The target was glucosamine kinase GspK from Pseudoalteromonadaceae.

Target sequence: MAVRYVLAIDGGGTKVLAELKEQVSGATFRAQAGSASISNDLDLALENIVKVTRDVCQQSGAEPSEIVTVMGVAGGSSQSLAEQLTVMLKLIYEIEFASLQITSDAITSLYGANLGEPCVVIALGTGAVGARLNAQKQTKLVSGWGFTVDDFGGGARIGLMAVQQLLNDIDIYDLPKSRLTIRLSEQLGCTRQTISRWLKQAKPADYAAFSPLVFSLQNDCEAAKAVLTEHTQSVVRLINKSRGNSPLPVILIGGLAKVSQPLLPLALQNELSPCKGDSLTGAAILAVKHYHDIIEKGQPNEP

Starting minibinder sequence: NPLIERLERLLAELIEVLQEAARQGGFTPALDRRLKRVLIQIVKTVYEIREFANGLPSAEEIARNRRGDFSFYQ

The two are predicted to dock like this:
Amino acid sequence: MAVRYVLAIDGGGTKVLAELKEQVSGATFRAQAGSASISNDLDLALENIVKVTRDVCQQSGAEPSEIVTVMGVAGGSSQSLAEQLTVMLKLIYEIEFASLQITSDAITSLYGANLGEPCVVIALGTGAVGARLNAQKQTKLVSGWGFTVDDFGGGARIGLMAVQQLLNDIDIYDLPKSRLTIRLSEQLGCTRQTISRWLKQAKPADYAAFSPLVFSLQNDCEAAKAVLTEHTQSVVRLINKSRGNSPLPVILIGGLAKVSQPLLPLALQNELSPCKGDSLTGAAILAVKHYHDIIEKGQPNEP
Amino acid sequence: NPLIERLERLLAELIEVLQEAARQGGFTPALDRRLKRVLIQIVKTVYEIREFANGLPSAEEIARNRRGDFSFYQ
Repeated sequence: MAVRYVLAIDGGGTKVLAELKEQVSGATFRAQAGSASISNDLDLALENIVKVTRDVCQQSGAEPSEIVTVMGVAGGSSQSLAEQLTVMLKLIYEIEFASLQITSDAITSLYGANLGEPCVVIALGTGAVGARLNAQKQTKLVSGWGFTVDDFGGGARIGLMAVQQLLNDIDIYDLPKSRLTIRLSEQLGCTRQTISRWLKQAKPADYAAFSPLVFSLQNDCEAAKAVLTEHTQSVVRLINKSRGNSPLPVILIGGLAKVSQPLLPLALQNELSPCKGDSLTGAAILAVKHYHDIIEKGQPNEP
Repeated sequence: NPLIERLERLLAELIEVLQEAARQGGFTPALDRRLKRVLIQIVKTVYEIREFANGLPSAEEIARNRRGDFSFYQ
């Protein structure tokens, strides 16, 4: 059966996006459904991937055997989970693509950011992670070991440092002393007992929730400025660790990218490149590459 | 082995689903959902058995040990 379509699937913790594109005409069909993290819930991810696949096939008239598919999903680096998803698609739902690659959303994000060209991606959200795509198309993840020991440059680390400012004020003065620590005390209290109770239950997301406050006070509060000085140094270290000796463009992504960029040293700001595409774009780029590889293998020798 | 016992129970349930379909001349939507659920659990269990027999980490262990995955933040 001749391939006619590429299908890109981007599956995250909240939603899955599908984009099917007929290669000759350029006709494009889209669908969306709920969560599709195969590491968190393989059953739900399967249901939602089937839903978007059937939706775009119904819109287009495509059969799975005509489709070259790449899925970037949370959990996609697990060979076992990817194989289980592939088997379930085929045996339970009778979906067998002409070609299927299941990979992580980190890999498709990396391929999307510079439209398939070599780059370094620095993702700054609740946590922080770097990724590098070199000229040989080799990929490497840098940092991202988790909040317990790492995630410097992430919002959870900003919030942790902000809470440490409050703890220091309580230790020295028995009360919050800065605009930042006064605002934090509204949620944590200002006694050892109330603060300790909050600390026992806090998750990384609870710390990350304070990062907007820290940024809002950067010009009005020395404690907030001190936190952001440390944050900036963490981001610089992550950038340098991720790019190493390679002169690759550096791309910041994630919820903290825009607010962090102006804090960086000016020389480094001028070295940053804009993000050109997302993880769905990266999945599509990989699918187009595989489509052309298949077409070239199926062509007779040219005169 | 608890994995083999689980597989045996799932295979018995699969047979029950197929027998009910035969008795009623097909699949109702409810019976079809039950079939799919059983098949999903069979695949998962077979992969757990395969990984255990080969000394590989289970899919659950791999999920616990994942590094570097991130959601898109644009």

All structures and effects on binding described here were computed rather than measured, and reflect how a structure prediction model judged each interface.

The first candidate combined K36W and R50S in the binder's second helix, where K36 had rested against target I92 and Y93, and R50 had formed a salt bridge with target E83. Computed binding went down sharply, and the starting design remained the incumbent. The variant could not be placed reliably on the target. A bulky indole may have fitted poorly, and serine was probably too short to reach the glutamate, but the two effects could not be separated.

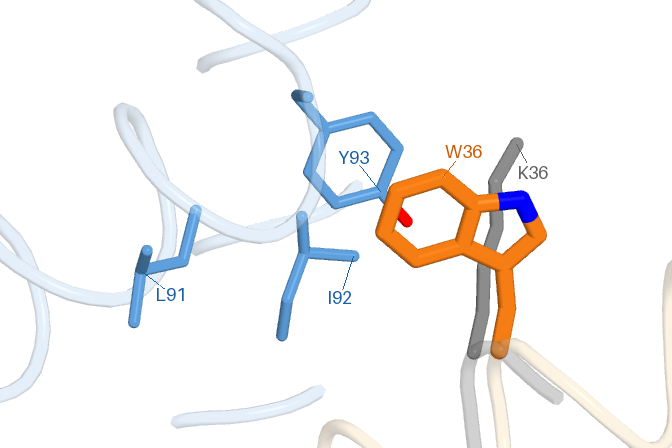
K36W beside target L91, I92 and Y93, with the old side chain in gray, the new one in orange and target residues in blue. Throughout, dashed lines are the polar contacts of just the one model drawn; the text follows the consensus of the predictions, so the two can differ.

G68M and F72H altered the binder's C-terminal loop, where G68 had grazed target A106 and L141, and F72 had grazed target S109. Computed binding was essentially unchanged, and neither replacement was kept. M68 found no lasting partner, H72 only brushed target G125 and T126, and binder I40 lost contact with target M88. Neither new side chain appeared to add a useful interaction.

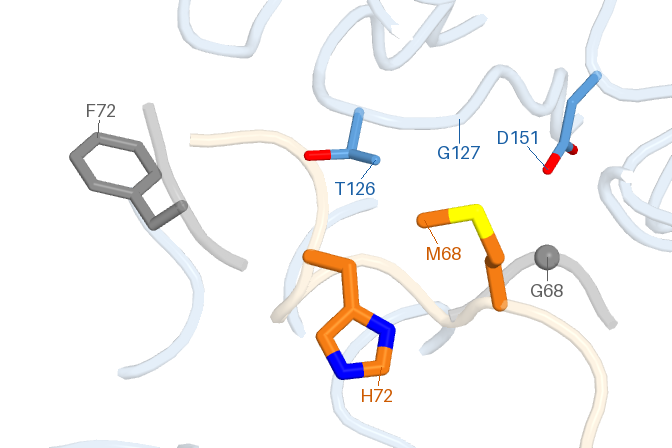
F72H and G68M, shown with target T126, G127 and D151.

K44Q replaced a second-helix lysine that had lain against target L42 and M88 and paired with target D43. This candidate was expected to be a weaker binder and was set aside. Q44 made only glancing contact with target L42, Q84 and M88, while binder D69 lost its hydrogen bond to the backbone of target G75. Lysine probably suited this site because it offered both a long nonpolar stem and a positive tip for the aspartate.

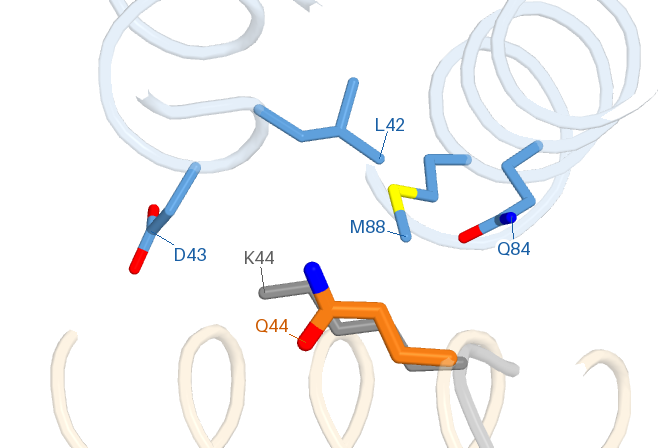
K44Q among target L42, D43, Q84 and M88.

The next candidate joined Y47R in the second helix with A59L in the third. Y47 had leaned on target E83 and Q84, and A59 on target L81. Computed binding fell steeply, so the incumbent stayed. No dependable bound arrangement emerged. Losing the aromatic ring or crowding the alanine's site could each have been responsible.

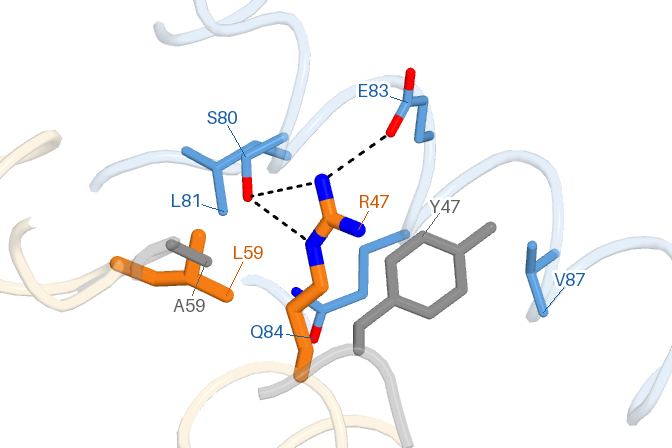
Y47R and A59L near target S80, L81, E83, Q84 and V87.

Q74N shortened the binder's terminal side chain, at a position without persistent target contact. Computed binding held about level, and the replacement was dropped. N74 also lacked a partner. Binder R67 gained packing against target L141 and hydrogen bonds to the backbone of target L141 and S143, without evident benefit.

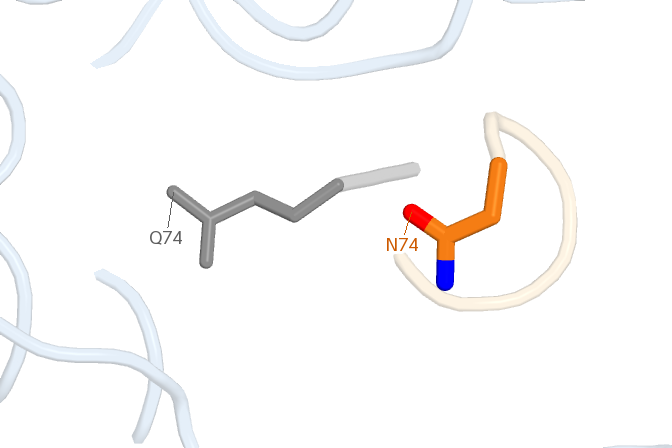
Q74N, with no target residue near enough to be drawn.

R67E and F70L changed two loop residues. R67 had lain against target W145, and F70 had nestled among target A106, S109, A123 and V129. The candidate was expected to bind about as well as the incumbent, which was retained. E67 only skimmed target G146, L70 had no stable contact, and binder I40 separated from target M88. The contacts did not explain why these losses were tolerated.

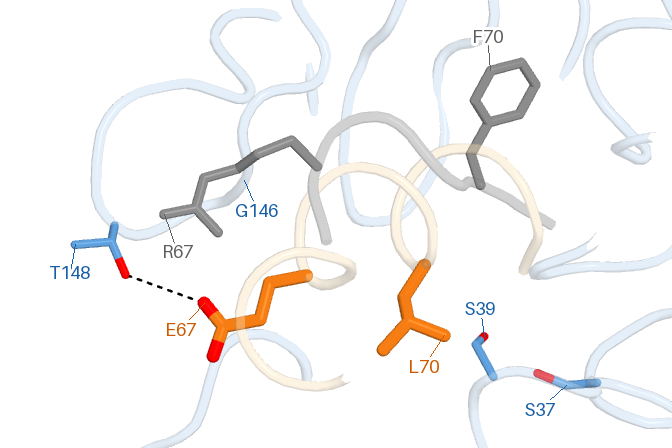
F70L and R67E, shown with target S37, S39, G146 and T148.

R67L and G68F put hydrophobic residues in place of the arginine beside target W145 and the glycine that had lightly touched target A106 and L141. Computed binding hardly moved, and the pair was not carried forward. L67 settled against target G144 and W145, and F68 against target S77 and L141. These gains may have been offset elsewhere, since binder I40 lost target M88 and binder D69 lost its hydrogen bond to target G75.

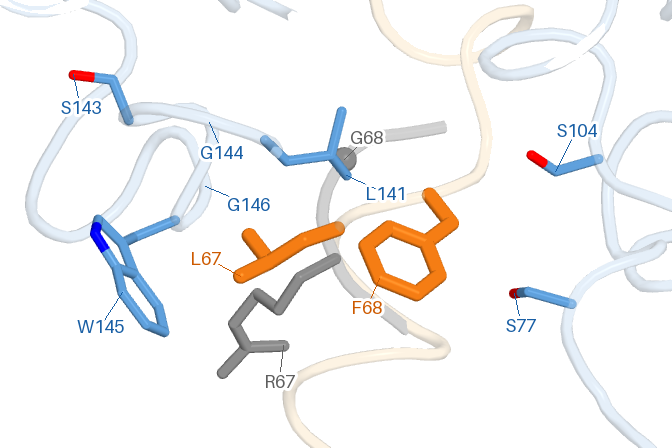
G68F and R67L near target S77, L141, G144 and W145.

Y47H placed a smaller ring where the binder's tyrosine had covered target E83 and Q84. The result was expected to be a much weaker binder and was rejected. Its position on the target was uncertain. Together with the earlier arginine variant, this single replacement suggested that the site needed tyrosine's broad aromatic face, which can pack even against the carbon stems of polar residues.

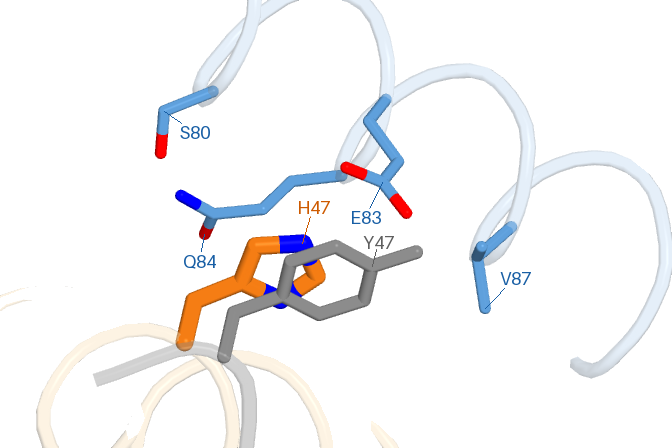
Y47H beside target S80, E83, Q84 and V87.

Q41Y and A59Q were introduced together. Second-helix Q41 had just reached target D43, while third-helix A59 had sat against target L81. Computed binding went down, leaving the incumbent in place. Y41 remained at the margin of target D43, and Q59 held no consistent contact. Both candidates that enlarged A59 had lost ground, hinting at a preference for a small residue, although each also carried another replacement.

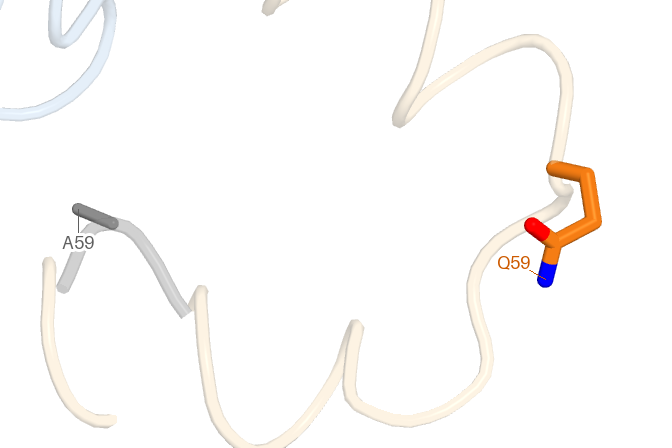
A59Q, with no target residue close enough to be shown.

K44L and R67F exchanged two positive residues for hydrophobic ones. K44 had bridged to target D43 while touching target L42 and M88, and R67 had contacted target W145. Computed binding dropped substantially, and both replacements were discarded. No trustworthy complex was predicted. Because other changes at position 67 had been tolerated and K44Q had not, loss of the lysine was the likelier cause.

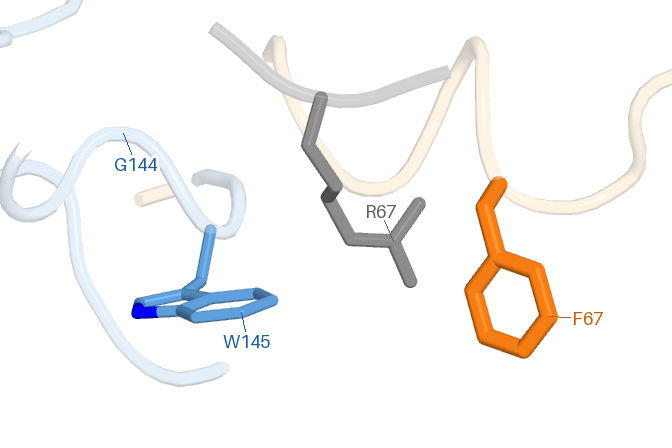
R67F beside target G144 and W145.

I40V trimmed a second-helix residue that had fitted against target L46, M88 and I92, while F72Y added a hydroxyl to the loop residue near target S109. Computed binding went up, and this candidate became the incumbent. V40 retained contact with target M88. Y72 packed against target T126, G127 and D151, formed backbone-to-backbone hydrogen bonds with T126 and G127, and hydrogen-bonded to D151. Binder Y73 and Q74 also gained hydrogen bonds to the backbone of target G144 and G255, respectively. The hydroxyl plausibly helped anchor the tail, though its effect was not isolated from that of I40V.

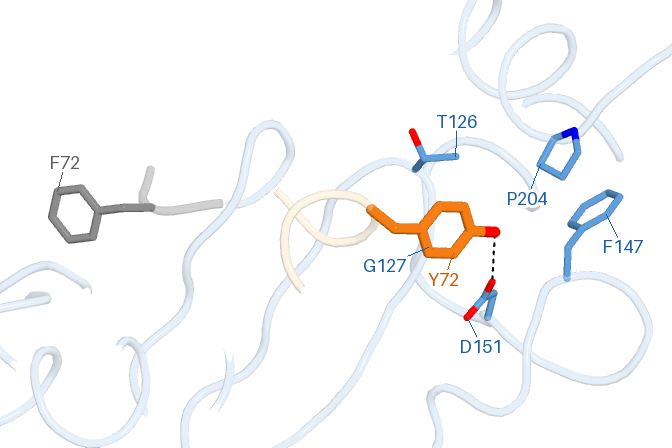
F72Y among target T126, G127, F147, D151 and P204.

On this background, N54L changed a second-helix residue with no sustained target contact, and G68D changed the glycine that now skirted target G75, S77, S104 and D105. The candidate was expected to be a stronger binder, and both replacements were kept. L54 remained unengaged, whereas D68 lay against target G75, shared a backbone hydrogen bond with it and hydrogen-bonded to target S77. A small polar residue may have suited this loop better than methionine or phenylalanine, although those were tried on a different background. Leucine could also have stabilized the helix.

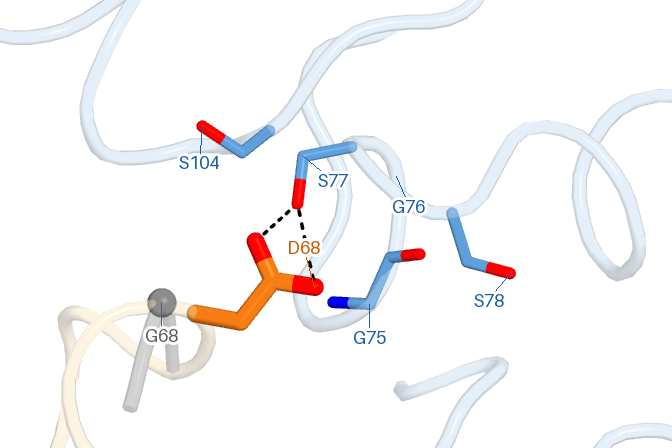
G68D near target G75, G76, S77, S78 and S104.

E51D shortened the second-helix side chain that had hydrogen-bonded to target S80. Computed binding rose, making this the new incumbent. D51 kept the same bond, so the contacts did not account for the gain. Perhaps the shorter side chain gave up less flexibility in forming it.

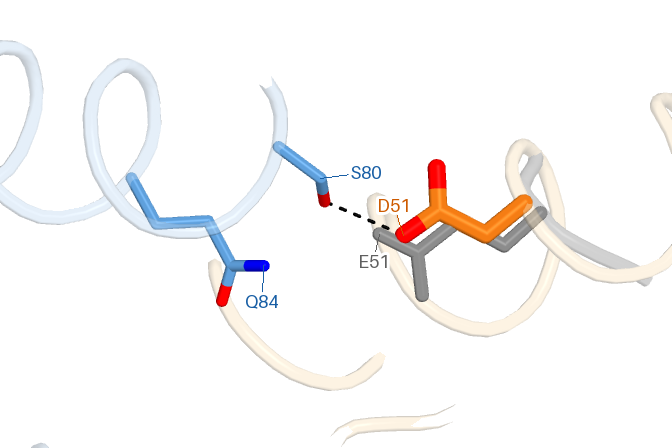
E51D beside target S80 and Q84.

K44I and D68P replaced the lysine that had paired with target D43 and rested on target M88, and the aspartate bonded to target S77. Computed binding went far down, and the incumbent stood. I44 touched target L42 but could not form the salt bridge, and P68 had no steady partner. Binder V40 gained contact with target D43 and L46, but binder V43 lost target Q84 and V87, and binder I62 lost target S78. The helices may have shifted once both polar anchors were gone, though neither replacement could be blamed alone.

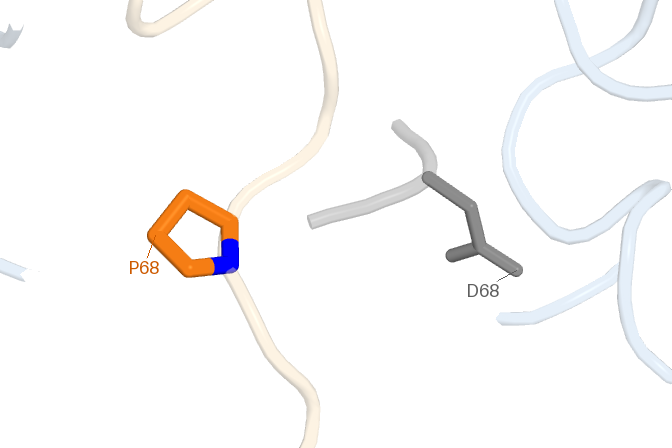
D68P, with no target residue near enough to appear.

The best design carried I40V, E51D, N54L, G68D and F72Y. Its interface was confidently predicted, and it was expected to be a much stronger binder than the starting design.

Final sequence: NPLIERLERLLAELIEVLQEAARQGGFTPALDRRLKRVLVQIVKTVYEIRDFALGLPSAEEIARNRRDDFSYYQ

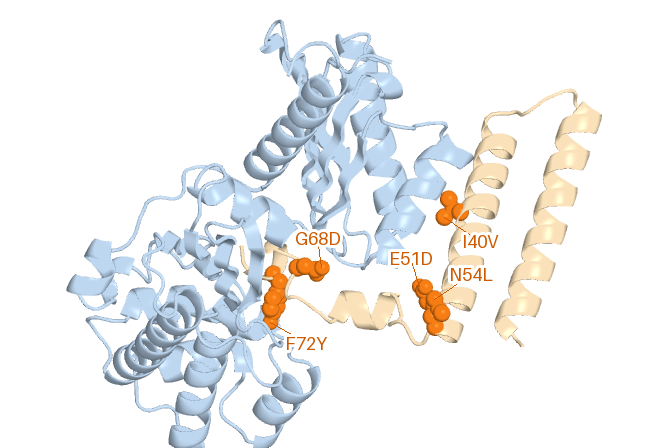
The whole final complex, with the target in pale blue, the binder in pale orange and side chains that differ from the start as orange spheres.

Overall, the predictions favored a binder helix that laid K36, L39, V40 and V43 across the hydrophobic patch of target V87, M88, I92 and Y93. The clearest preferences in the binder were a long, positive K44 facing target D43, a large aromatic Y47 over target E83 and Q84, and a short acidic D51 at target S80. Paired replacements gave more tentative support to keeping binder K36, R50 and a small residue at 59. In the tail, the predictions favored hydrogen-bonding side chains, with binder D68 meeting target S77 and binder Y72 meeting target D151, while hydrophobic bulk at 67 and 68 brought no gain. They argued most directly against neutralizing binder K44 or giving up the tyrosine at binder position 47.